The target was a transport-associated OB type 2 domain-containing protein from a marine sediment metagenome.

Target sequence: MIKGKVAGFKGGCALVDSPIGIIACERKVGTPEGRKVTVCIRPESFEVLEGEEGRNLNTFKGKVESLLFVGESYEGEVSVGEARLIVRFNPAAILKESDEVKLYINPKRCHILLR

Starting antibody Fv, with heavy (H:) and light (L:) chains each numbered sequentially: VH: QVQLVQSGAEVKKPGSSVKVSCKASGGTSDIYIISWVRQAPGQGLEWMGWILFGEGFTNYAQKFQGRVIITADESSNTAYMELNSLKSEDTAVYYCAKRYLPGFFTPDDSEELNKFIWGQGTMVTVSS VL: DIVLTQTPLSLPVSLGDQASISCRSSQSSLFSDGNSYFHWYLQKPGQSPKLLIYKVSNRASGVPDRFSGSGSGTDFTLKISRVEAEDLGVYFCSQPEGYLTLTFGAGTKLELK

Predicted structure:
Amino acid sequence: MIKGKVAGFKGGCALVDSPIGIIACERKVGTPEGRKVTVCIRPESFEVLEGEEGRNLNTFKGKVESLLFVGESYEGEVSVGEARLIVRFNPAAILKESDEVKLYINPKRCHILLR
Amino acid sequence: QVQLVQSGAEVKKPGSSVKVSCKASGGTSDIYIISWVRQAPGQGLEWMGWILFGEGFTNYAQKFQGRVIITADESSNTAYMELNSLKSEDTAVYYCAKRYLPGFFTPDDSEELNKFIWGQGTMVTVSS
Amino acid sequence: DIVLTQTPLSLPVSLGDQASISCRSSQSSLFSDGNSYFHWYLQKPGQSPKLLIYKVSNRASGVPDRFSGSGSGTDFTLKISRVEAEDLGVYFCSQPEGYLTLTFGAGTKLELK
């Protein structure tokens, strides 16, 4: 989903340098520094942040480009810079196209695939 | 407004170690990087490694892997760079530099988010 | 890895001259947000480097308007319209690779003839 490069480590986490920013990911054994990777994040793994919560790793500001009702939820395309993310929104969320949104991704839900 | 103050000059023998400190004044809650860069006499800038202050992620240039250890003490807002197994070619001025890390994808027109703030440098001389 | 090639490595000048320094990158500095994060630093004798120009053409606070930056893609230029004594020193270009890694050019020494 998101292309990047492994740029650093801390214990069980790897830091990926990507076009949307730095992404902390749960580290798989043997992931080498400097390796080009893809970070895979399921649409439901994104969490919408509300208010003025502090900036932390894995937090991204984006714009809702489209929304589609998919039964029990909304699925949207969110732009973060030039990247396009597929996000599943809670049905209770009140969002519309062109809304700004803050997204968080738990490092345990960020999966590294080698390129 | 933000200043980085480094420890004083050191003279070392080959095979020994040096530990340089870098204290930041002017606190912030933002995520930032402390990078270590050295400059041998008459030479350009050579990146050694960085630490993501507050989070503890590190990365080291391949040339220094195994010889350099970068650490941080958050309570004193101080970063440290330790270089082991010193050789005469390690004679250089060692700089720390701070950069804020834009963790969010908004347009950034601020000079502060695009620049490194440099310490004054620490001369390390390795001679036998 | 990114390689920055500065030319010239030494630039002798007289005070009042125009000066031009080039830096060529092995990779584009253009990010997906449309910005080029290409910077210039000045290191005066006995001092640490100081930011001079950021994002190709923006002067840092306190930098005189005789300094200008230009360029795109992989080719960038720093110009000084009238060199003053305080401008002497070593100029470095720099470019990040992603958000975390920074690469520097070898430097251009601006010095009196």
């Amino acid at each position: 989903m998101i292309k990047g490069k492994v740029a650093g480590f801390k214990g069980g986490c790897a830091l990926v340098d990507s076009p949307i920013g730095i992404i902390a990911c749960e580290r798989k054994v043997g992931t080498p520094e400097g390796r080009k990777v893809t970070v895979c994040i399921r649409p439901e793994s994104f969490e919408v942040l509300e208010g003025e919560e502090g900036r932390n790793l894995n937090t991204f500001k984006g714009k809702v480009e489209s929304l589609l009702f998919v039964g029990e939820s909304y699925e949207g395309e969110v732009s973060v810079g030039e990247a396009r993310l597929i996000v599943r929104f809670n049905p209770a969320a009140i969002l519309k196209e062109s809304d700004e949104v803050k997204l968080y991704i738990n490092p345990k839900r960020c999966h590294i695939l080698l390129r | 407004q933000v200043q980085l103050v480094q420890s004083g000059a050191e003279v070392k023998k080959p095979g020994s170690s040096v530990k340089v400190s870098c204290k930041a004044s002017g606190g912030t809650s933002d995520i930032y990087i402390i990078s270590w860069v050295r400059q041998a006499p008459g030479q350009g800038l050579e990146w050694m490694g960085w630490i993501l202050f507050g989070e503890g992620f590190t990365n080291y240039a391949q040339k220094f892997q195994g010889r350099v250890i970068i650490t941080a003490d958050e309570s004193s807002n101080t970063a440290y760079m330790e270089l082991n197994s010193l050789k005469s070619e390690d004679t250089a001025v060692y700089y720390c530099a701070k950069r804020y890390l834009p963790g969010f994808f908004t347009p950034d027109d601020s000079e502060e988010l695009n620049k490194f703030i440099w310490g004054q440098g620490t001369m390390v001389t390795v001679s036998s | 890895d990114i390689v920055l090639t500065q030319t010239p490595l030494s630039l002798p000048v007289s005070l009042g001259d125009q000066a031009s320094i080039s830096c060529r990158s092995s990779q584009s500095s253009l990010f997906s947000d449309g910005n080029s994060y290409f910077h210039w630093y000045l290191q005066k004798p006995g001092q640490s480097p100081k930011l001079l120009i950021y994002k190709v053409s923006n002067r840092a606070s306190g930098v005189p308007d005789r300094f200008s930056g230009s360029g795109s893609g992989t080719d960038f230029t720093l110009k000084i319209s009238r060199v003053e004594a305080e401008d002497l020193g070593v100029y470095f270009c720099s470019q990040p690779e992603g958000y975390l890694t920074l690469t520097f050019g070898a430097g251009t020494k601006l010095e009196l003839k």

All structures and binding effects described here were computed predictions, not measurements.

## Mutant 1: H:Thr58 and L:Gly98

H:Thr58→Gly with L:Gly98→Arg was strongly disfavored by the calculation. In CDR-H2, H:Thr58 had made a backbone hydrogen bond with the target's Phe9 (target residues carry no prefix), while L:Gly98 in CDR-L3 grazed Asp17. The mutant had no reliable pose, so contacts could not explain the result.

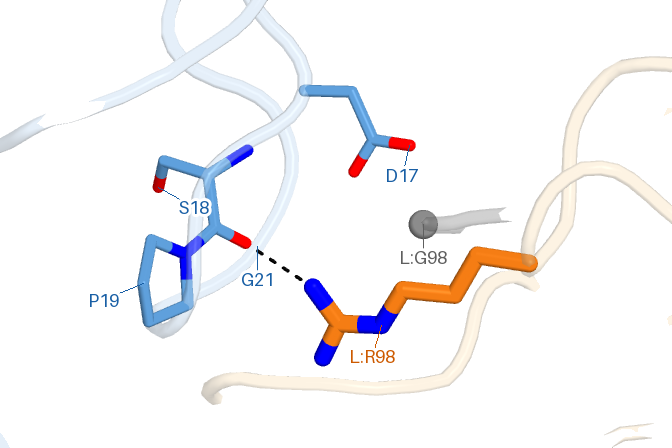
L:Gly98→Arg near Asp17, Ser18 and Pro19, with the old side chain in gray, the new one in orange and target residues in blue. Here and below, any dashes link polar atoms that lie close in one sampled model; the description keeps to bonds found in a majority of the models.

## Mutant 2: H:Gly103 and L:Pro96

H:Gly103→Gln with L:Pro96→Gly greatly outperformed the starting design in silico and became the baseline. Neither original residue had touched the target consistently, nor did L:Gly96. In a shifted pose, however, H:Gln103 in CDR-H3 lay against Gly21, Ile22 and Phe60, made backbone-to-backbone hydrogen bonds with Ile20 and Lys61, and bonded to the Ile22 backbone. Glutamine's long reach and polar amide plausibly suited this exposed main chain, although L:Gly96 may have helped indirectly.

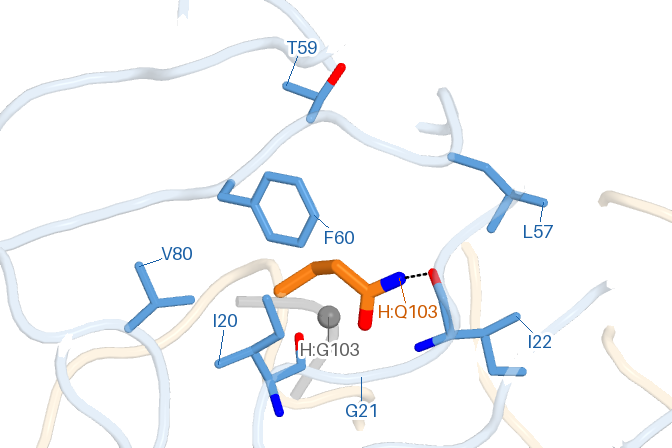
H:Gly103→Gln near Ile20, Gly21, Ile22 and Phe60, with the old binder overlaid on the new pose.

## Mutant 3: H:Phe57 and H:Asn114

H:Phe57→Trp with H:Asn114→His was predicted to be neutral and was not kept. The larger ring in CDR-H2 stayed on Leu15 but exchanged Ala7 and Gly8 for Phe9 and Lys10. In CDR-H3, histidine preserved asparagine's hydrogen bond to Glu82. Nearby, H:Glu55 lost its salt bridge to Lys10, so gains and losses may have cancelled.

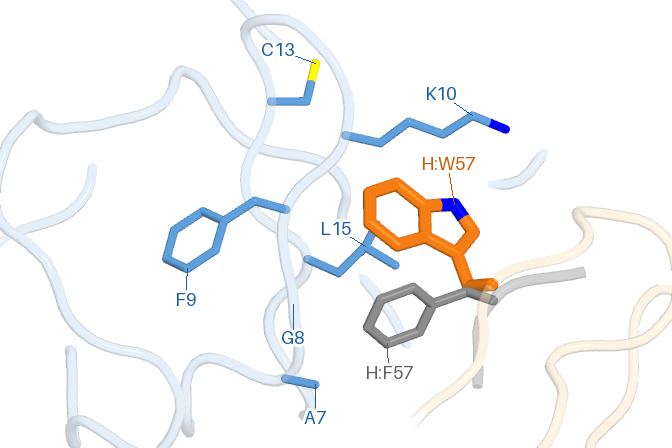
H:Phe57→Trp beside Gly8, Phe9, Lys10 and Leu15.

## Mutant 4: H:Thr58 and H:Leu113

The predicted effect of H:Thr58→Ser with H:Leu113→Ile was positive, and both edits joined the baseline. Neither threonine nor serine at H:58 held a steady contact in this pose, and isoleucine in CDR-H3 rested against Gly81 and Glu82 just as leucine had. The contacts left the gain unexplained.

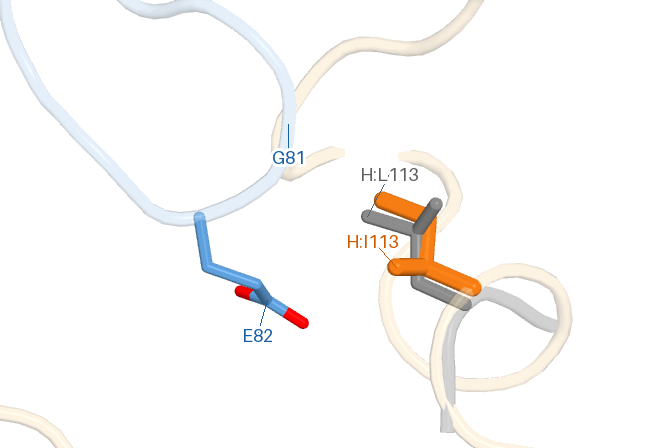
H:Leu113→Ile next to Gly81 and Glu82.

## Mutant 5: H:Gln103 and H:Ser110

H:Gln103→Gly with H:Ser110→Asp was predicted to be highly deleterious. Glycine only brushed Thr59, Phe60 and Lys61, giving up glutamine's hydrogen bonds, and the pose moved. H:Ser110 had hydrogen-bonded to Glu82, whereas aspartate, which shares that residue's negative charge, made no lasting contact. Either loss could have loosened CDR-H3.

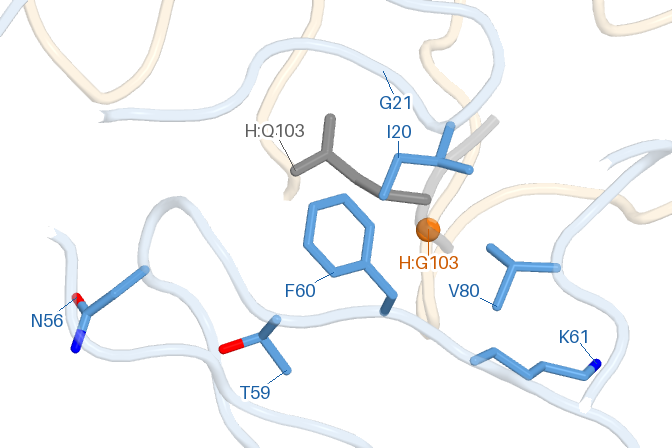
H:Gln103→Gly near Ile20, Gly21, Phe60 and Lys61.

## Mutant 6: H:Pro107 and H:Asn114

H:Pro107→Gly with H:Asn114→Phe made no appreciable difference in silico, and the baseline stood. Proline's contact with Ser79 and Gly81 dwindled to a light touch on Gly81, and phenylalanine could not replace asparagine's hydrogen bond to Glu82. Either these CDR-H3 contacts were dispensable, or new CDR-H2 contacts with Phe9 and Leu15 compensated.

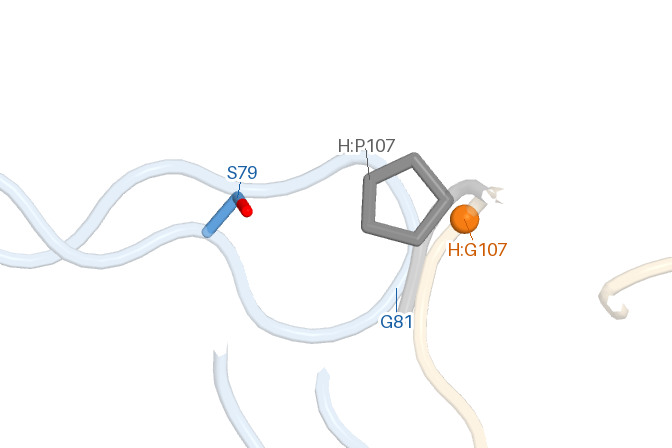
H:Pro107→Gly beside Ser79 and Gly81.

## Mutant 7: H:Phe57 and H:Asn114

H:Phe57→Trp with H:Asn114→His, now on the baseline carrying H:Ser58 and H:Ile113, was favored by the calculation and carried forward. Phenylalanine had covered Gly8 and Leu15, and tryptophan extended that coverage to Phe9, Lys10 and Cys13. Histidine kept the hydrogen bond to Glu82 and also pressed against it. The broad indole appeared to suit this stretch of strand, but the pair's neutral result in mutant 3 suggested that the benefit depended on the surrounding sequence.

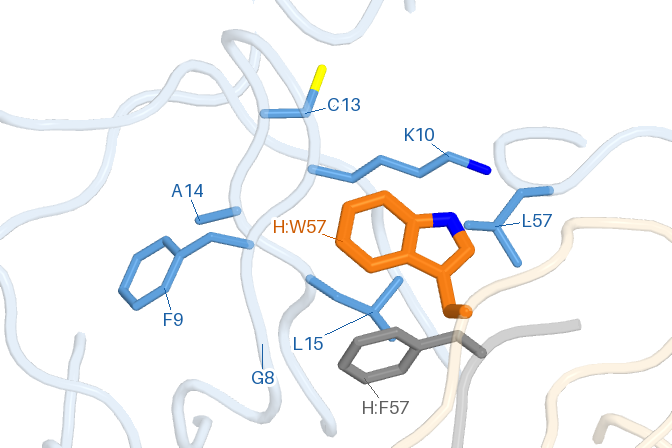
H:Phe57→Trp against Gly8, Phe9, Lys10, Cys13 and Leu15.

## Mutant 8: H:Ser110 and L:Gly98

H:Ser110→Thr with L:Gly98→Lys underperformed the baseline in silico. Serine and threonine alike only skimmed Glu82. Lysine reached Lys5 and Asp17, more than glycine had managed, but in CDR-L1, L:Phe31 lost Asp17 and L:Leu30 lost Lys36. The added side chain may have crowded the neighboring loop.

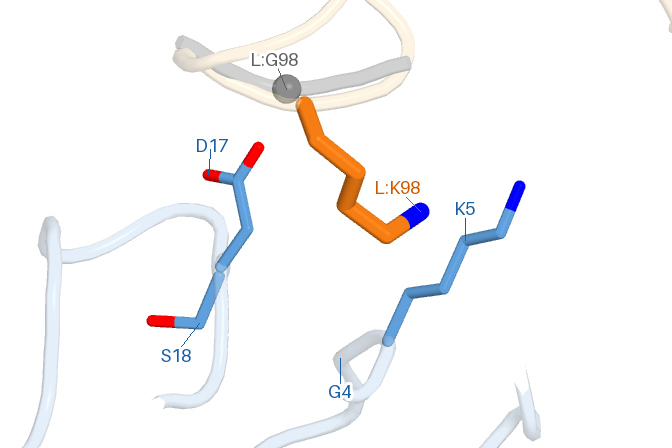
L:Gly98→Lys near Lys5 and Asp17.

## Mutant 9: L:Tyr37 and L:Tyr99

L:Tyr37→Gln with L:Tyr99→His had a neutral predicted effect and was set aside. L:Tyr37 in CDR-L1 had been marginal at the interface, and glutamine made no steady contact. In CDR-L3, histidine kept tyrosine's backbone hydrogen bond to Asp17 and traded contact with Pro19 for hydrogen bonds to Asp17 and the Ser18 backbone. The exchange seemed to be an even one.

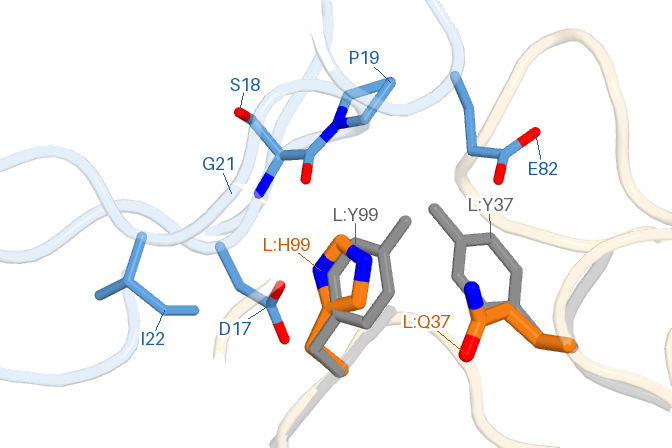
L:Tyr99→His and L:Tyr37→Gln around Asp17, Ser18, Pro19 and Glu82.

## Mutant 10: H:Pro102 and L:Phe31

The calculation heavily disfavored H:Pro102→Asn with L:Phe31→Met. Asparagine in CDR-H3 swapped proline's contact with Gly21 for one with Ile20 and a hydrogen bond to the Pro19 backbone. L:Phe31 had spread across Lys3, Gly4, Asp17, Ser18 and Pro19, and methionine held none of them. Losing that flat ring was a likely cause, though proline's rigidity may also have mattered.

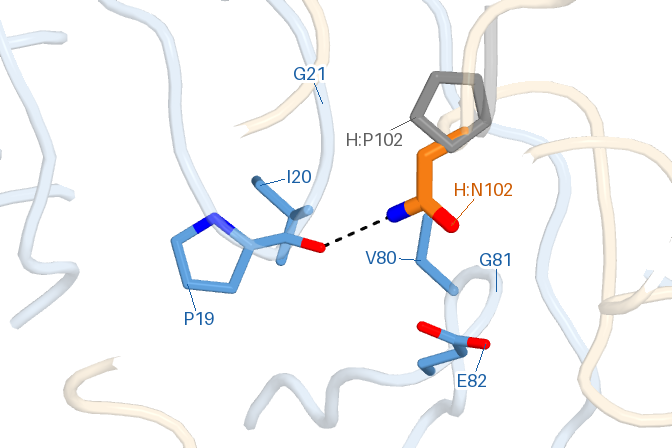
H:Pro102→Asn beside Pro19, Ile20 and Gly21.

## Mutant 11: H:Leu52 and L:Gly98

For H:Leu52→Phe with L:Gly98→Gln, the predicted effect was strongly negative. H:Leu52 in CDR-H2 had touched Leu15 and Leu57, while phenylalanine met Ile22 and Leu57. H:Trp50 also lost Leu15, and H:Trp57 lost Phe9 and Cys13, suggesting that extra bulk disturbed this hydrophobic cluster. Glutamine reached Lys5 and Asp17 as lysine had, and may have shared the blame.

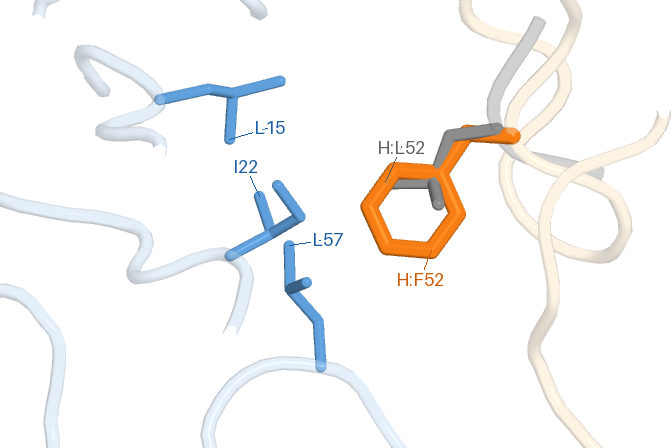
H:Leu52→Phe among Leu15, Ile22 and Leu57.

## Mutant 12: H:Gly56 and L:Gly98

H:Gly56→Asn with L:Gly98→Ser underperformed by a wide margin in silico. Serine gained a hydrogen bond to Asp17, but asparagine in CDR-H2 lost glycine's slight contact with Lys10, and H:Trp50 and H:Leu52 both left Leu15. Glycine allows backbone shapes that other residues adopt less easily, which either loop might have needed.

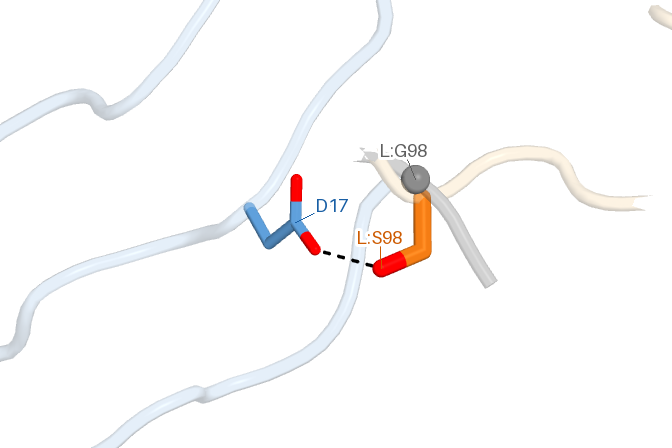
L:Gly98→Ser next to Asp17.

## Mutant 13: H:Gly56 and L:Gly98

H:Gly56→Thr with L:Gly98→Asn was predicted to be severely deleterious. The glycines had sat at the edges of Lys10 and Asp17, respectively, and no dependable pose emerged without them. This fitted a role in loop shape, without showing which mattered more.

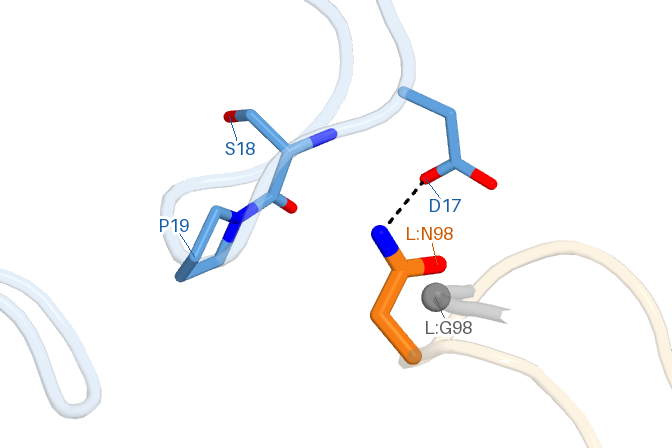
L:Gly98→Asn near Asp17, Ser18 and Pro19.

## Mutant 14: H:Gln103 and H:Phe105

H:Gln103→Lys with H:Phe105→Leu was disfavored by the calculation. Lysine only grazed Arg55 and Thr59, abandoning glutamine's bonds to the backbones of Ile22, Leu57 and Lys61. The pose shifted, and leucine, replacing a peripheral phenylalanine, settled against Ile20 through Ile23 and Asn58 through Phe60, with a backbone hydrogen bond to Thr59. It thus occupied much of glutamine's site, apparently without fully replacing it.

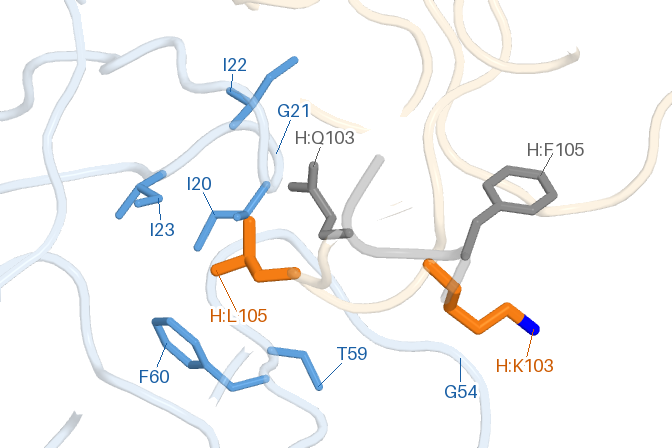
H:Phe105→Leu and H:Gln103→Lys near Ile20, Ile22, Thr59 and Phe60, with the old binder overlaid on the new pose.

## Mutant 15: L:Gly98 and L:Leu100

L:Gly98→Ala with L:Leu100→Glu fell far below the baseline in silico. L:Leu100 in CDR-L3 had leaned on Asp17 and Ile22, with a backbone hydrogen bond to Asp17. No trustworthy pose was found, but a carboxylate between an acid and a hydrophobic residue would be expected to fit poorly. The loss of L:Gly98 could equally have been responsible.

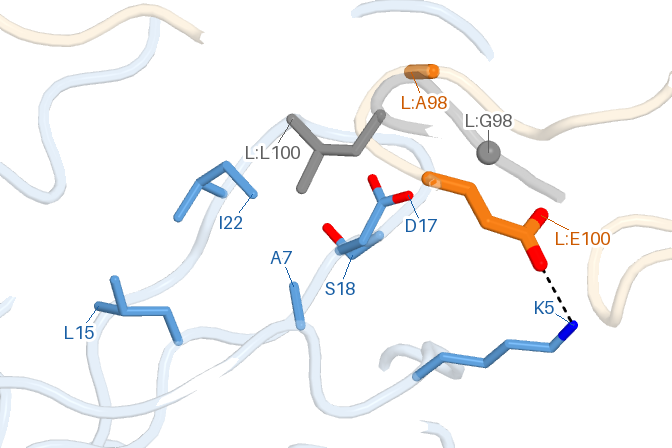
L:Leu100→Glu and L:Gly98→Ala near Lys5, Leu15, Asp17 and Ile22.

## Mutant 16: H:Glu55 and L:Tyr37

H:Glu55→Tyr with L:Tyr37→Phe was predicted to be neutral, leaving the baseline unchanged. Tyrosine in CDR-H2 retained glutamate's backbone hydrogen bond to Lys10 and its contact with Leu57, and added ring contacts with Lys10 and Leu15. H:Trp50 and H:Leu52 lost Leu15, perhaps offsetting this. L:Phe37 stayed clear of the target.

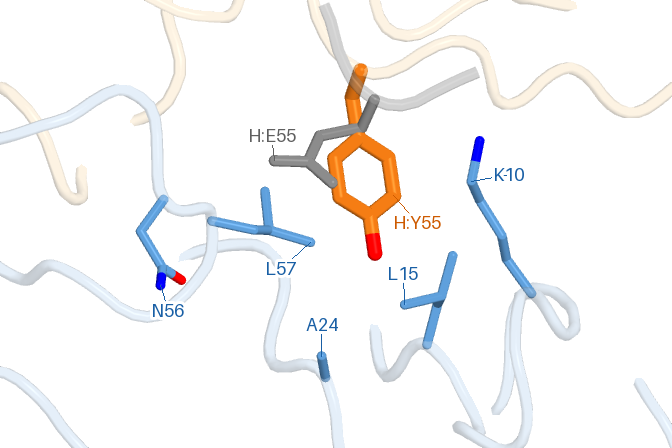
H:Glu55→Tyr beside Lys10, Leu15 and Leu57.

## Mutant 17: H:Gln103 and L:Tyr99

H:Gln103→Phe with L:Tyr99→His had a large negative predicted effect. Phenylalanine lay against Arg55, Asn56 and Thr59 and made none of glutamine's hydrogen bonds, while histidine again bonded to Asp17. Because L:His99 had been tolerated in mutant 9, the edit at H:103 was the likelier cause.

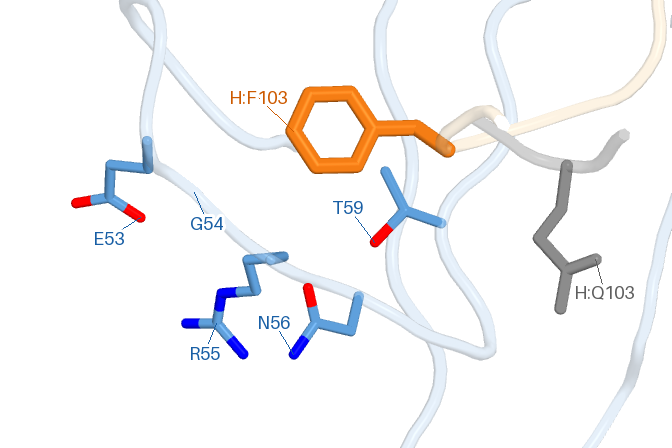
H:Gln103→Phe near Arg55, Asn56 and Thr59, with the old binder overlaid on the new pose.

## What the predictions favored

The best design was mutant 7, which carried H:Phe57→Trp, H:Thr58→Ser, H:Gly103→Gln, H:Leu113→Ile, H:Asn114→His and L:Pro96→Gly. It far outperformed the starting design in silico, with a confidently predicted interface.

Final sequence: VH: QVQLVQSGAEVKKPGSSVKVSCKASGGTSDIYIISWVRQAPGQGLEWMGWILFGEGWSNYAQKFQGRVIITADESSNTAYMELNSLKSEDTAVYYCAKRYLPQFFTPDDSEEIHKFIWGQGTMVTVSS VL: DIVLTQTPLSLPVSLGDQASISCRSSQSSLFSDGNSYFHWYLQKPGQSPKLLIYKVSNRASGVPDRFSGSGSGTDFTLKISRVEAEDLGVYFCSQGEGYLTLTFGAGTKLELK

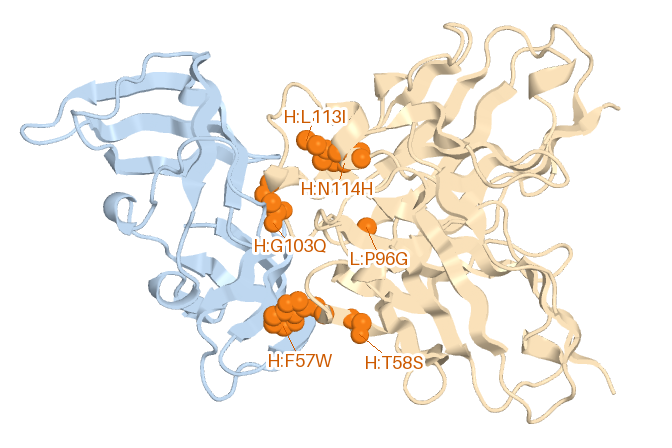
The final complex, with the target in pale blue, the binder in pale orange and side chains that differ from the start as orange spheres.

Every edit came paired with another, so preferences at single positions remained inferences. The predictions favored glutamine at H:103, reaching the backbones of Ile22, Leu57 and Lys61, over glycine, lysine or phenylalanine. Around Leu15 they favored a broad aromatic at H:57 with the smaller leucine at H:52. On the light chain, they favored an aromatic at L:31 over the Asp17–Pro19 stretch and a hydrophobic residue at L:100 against Ile22, with the backbones of L:99 and L:100 bonded to Asp17.

Salt bridges completed the modelled interface, joining H:Asp30 to Arg55, H:Asp108 to Lys63, L:Lys55 to Glu82 and L:Glu97 to Lys5, though none was tested by an edit. H:55, H:107, H:114, L:37 and L:99 tolerated some change.

The predictions argued against acids at H:110 and L:100, near Glu82 and Asp17, and against replacing H:Pro102, H:Gly56 or especially L:Gly98. Every mutant that replaced L:Gly98 underperformed in silico, even when the new side chain added contacts.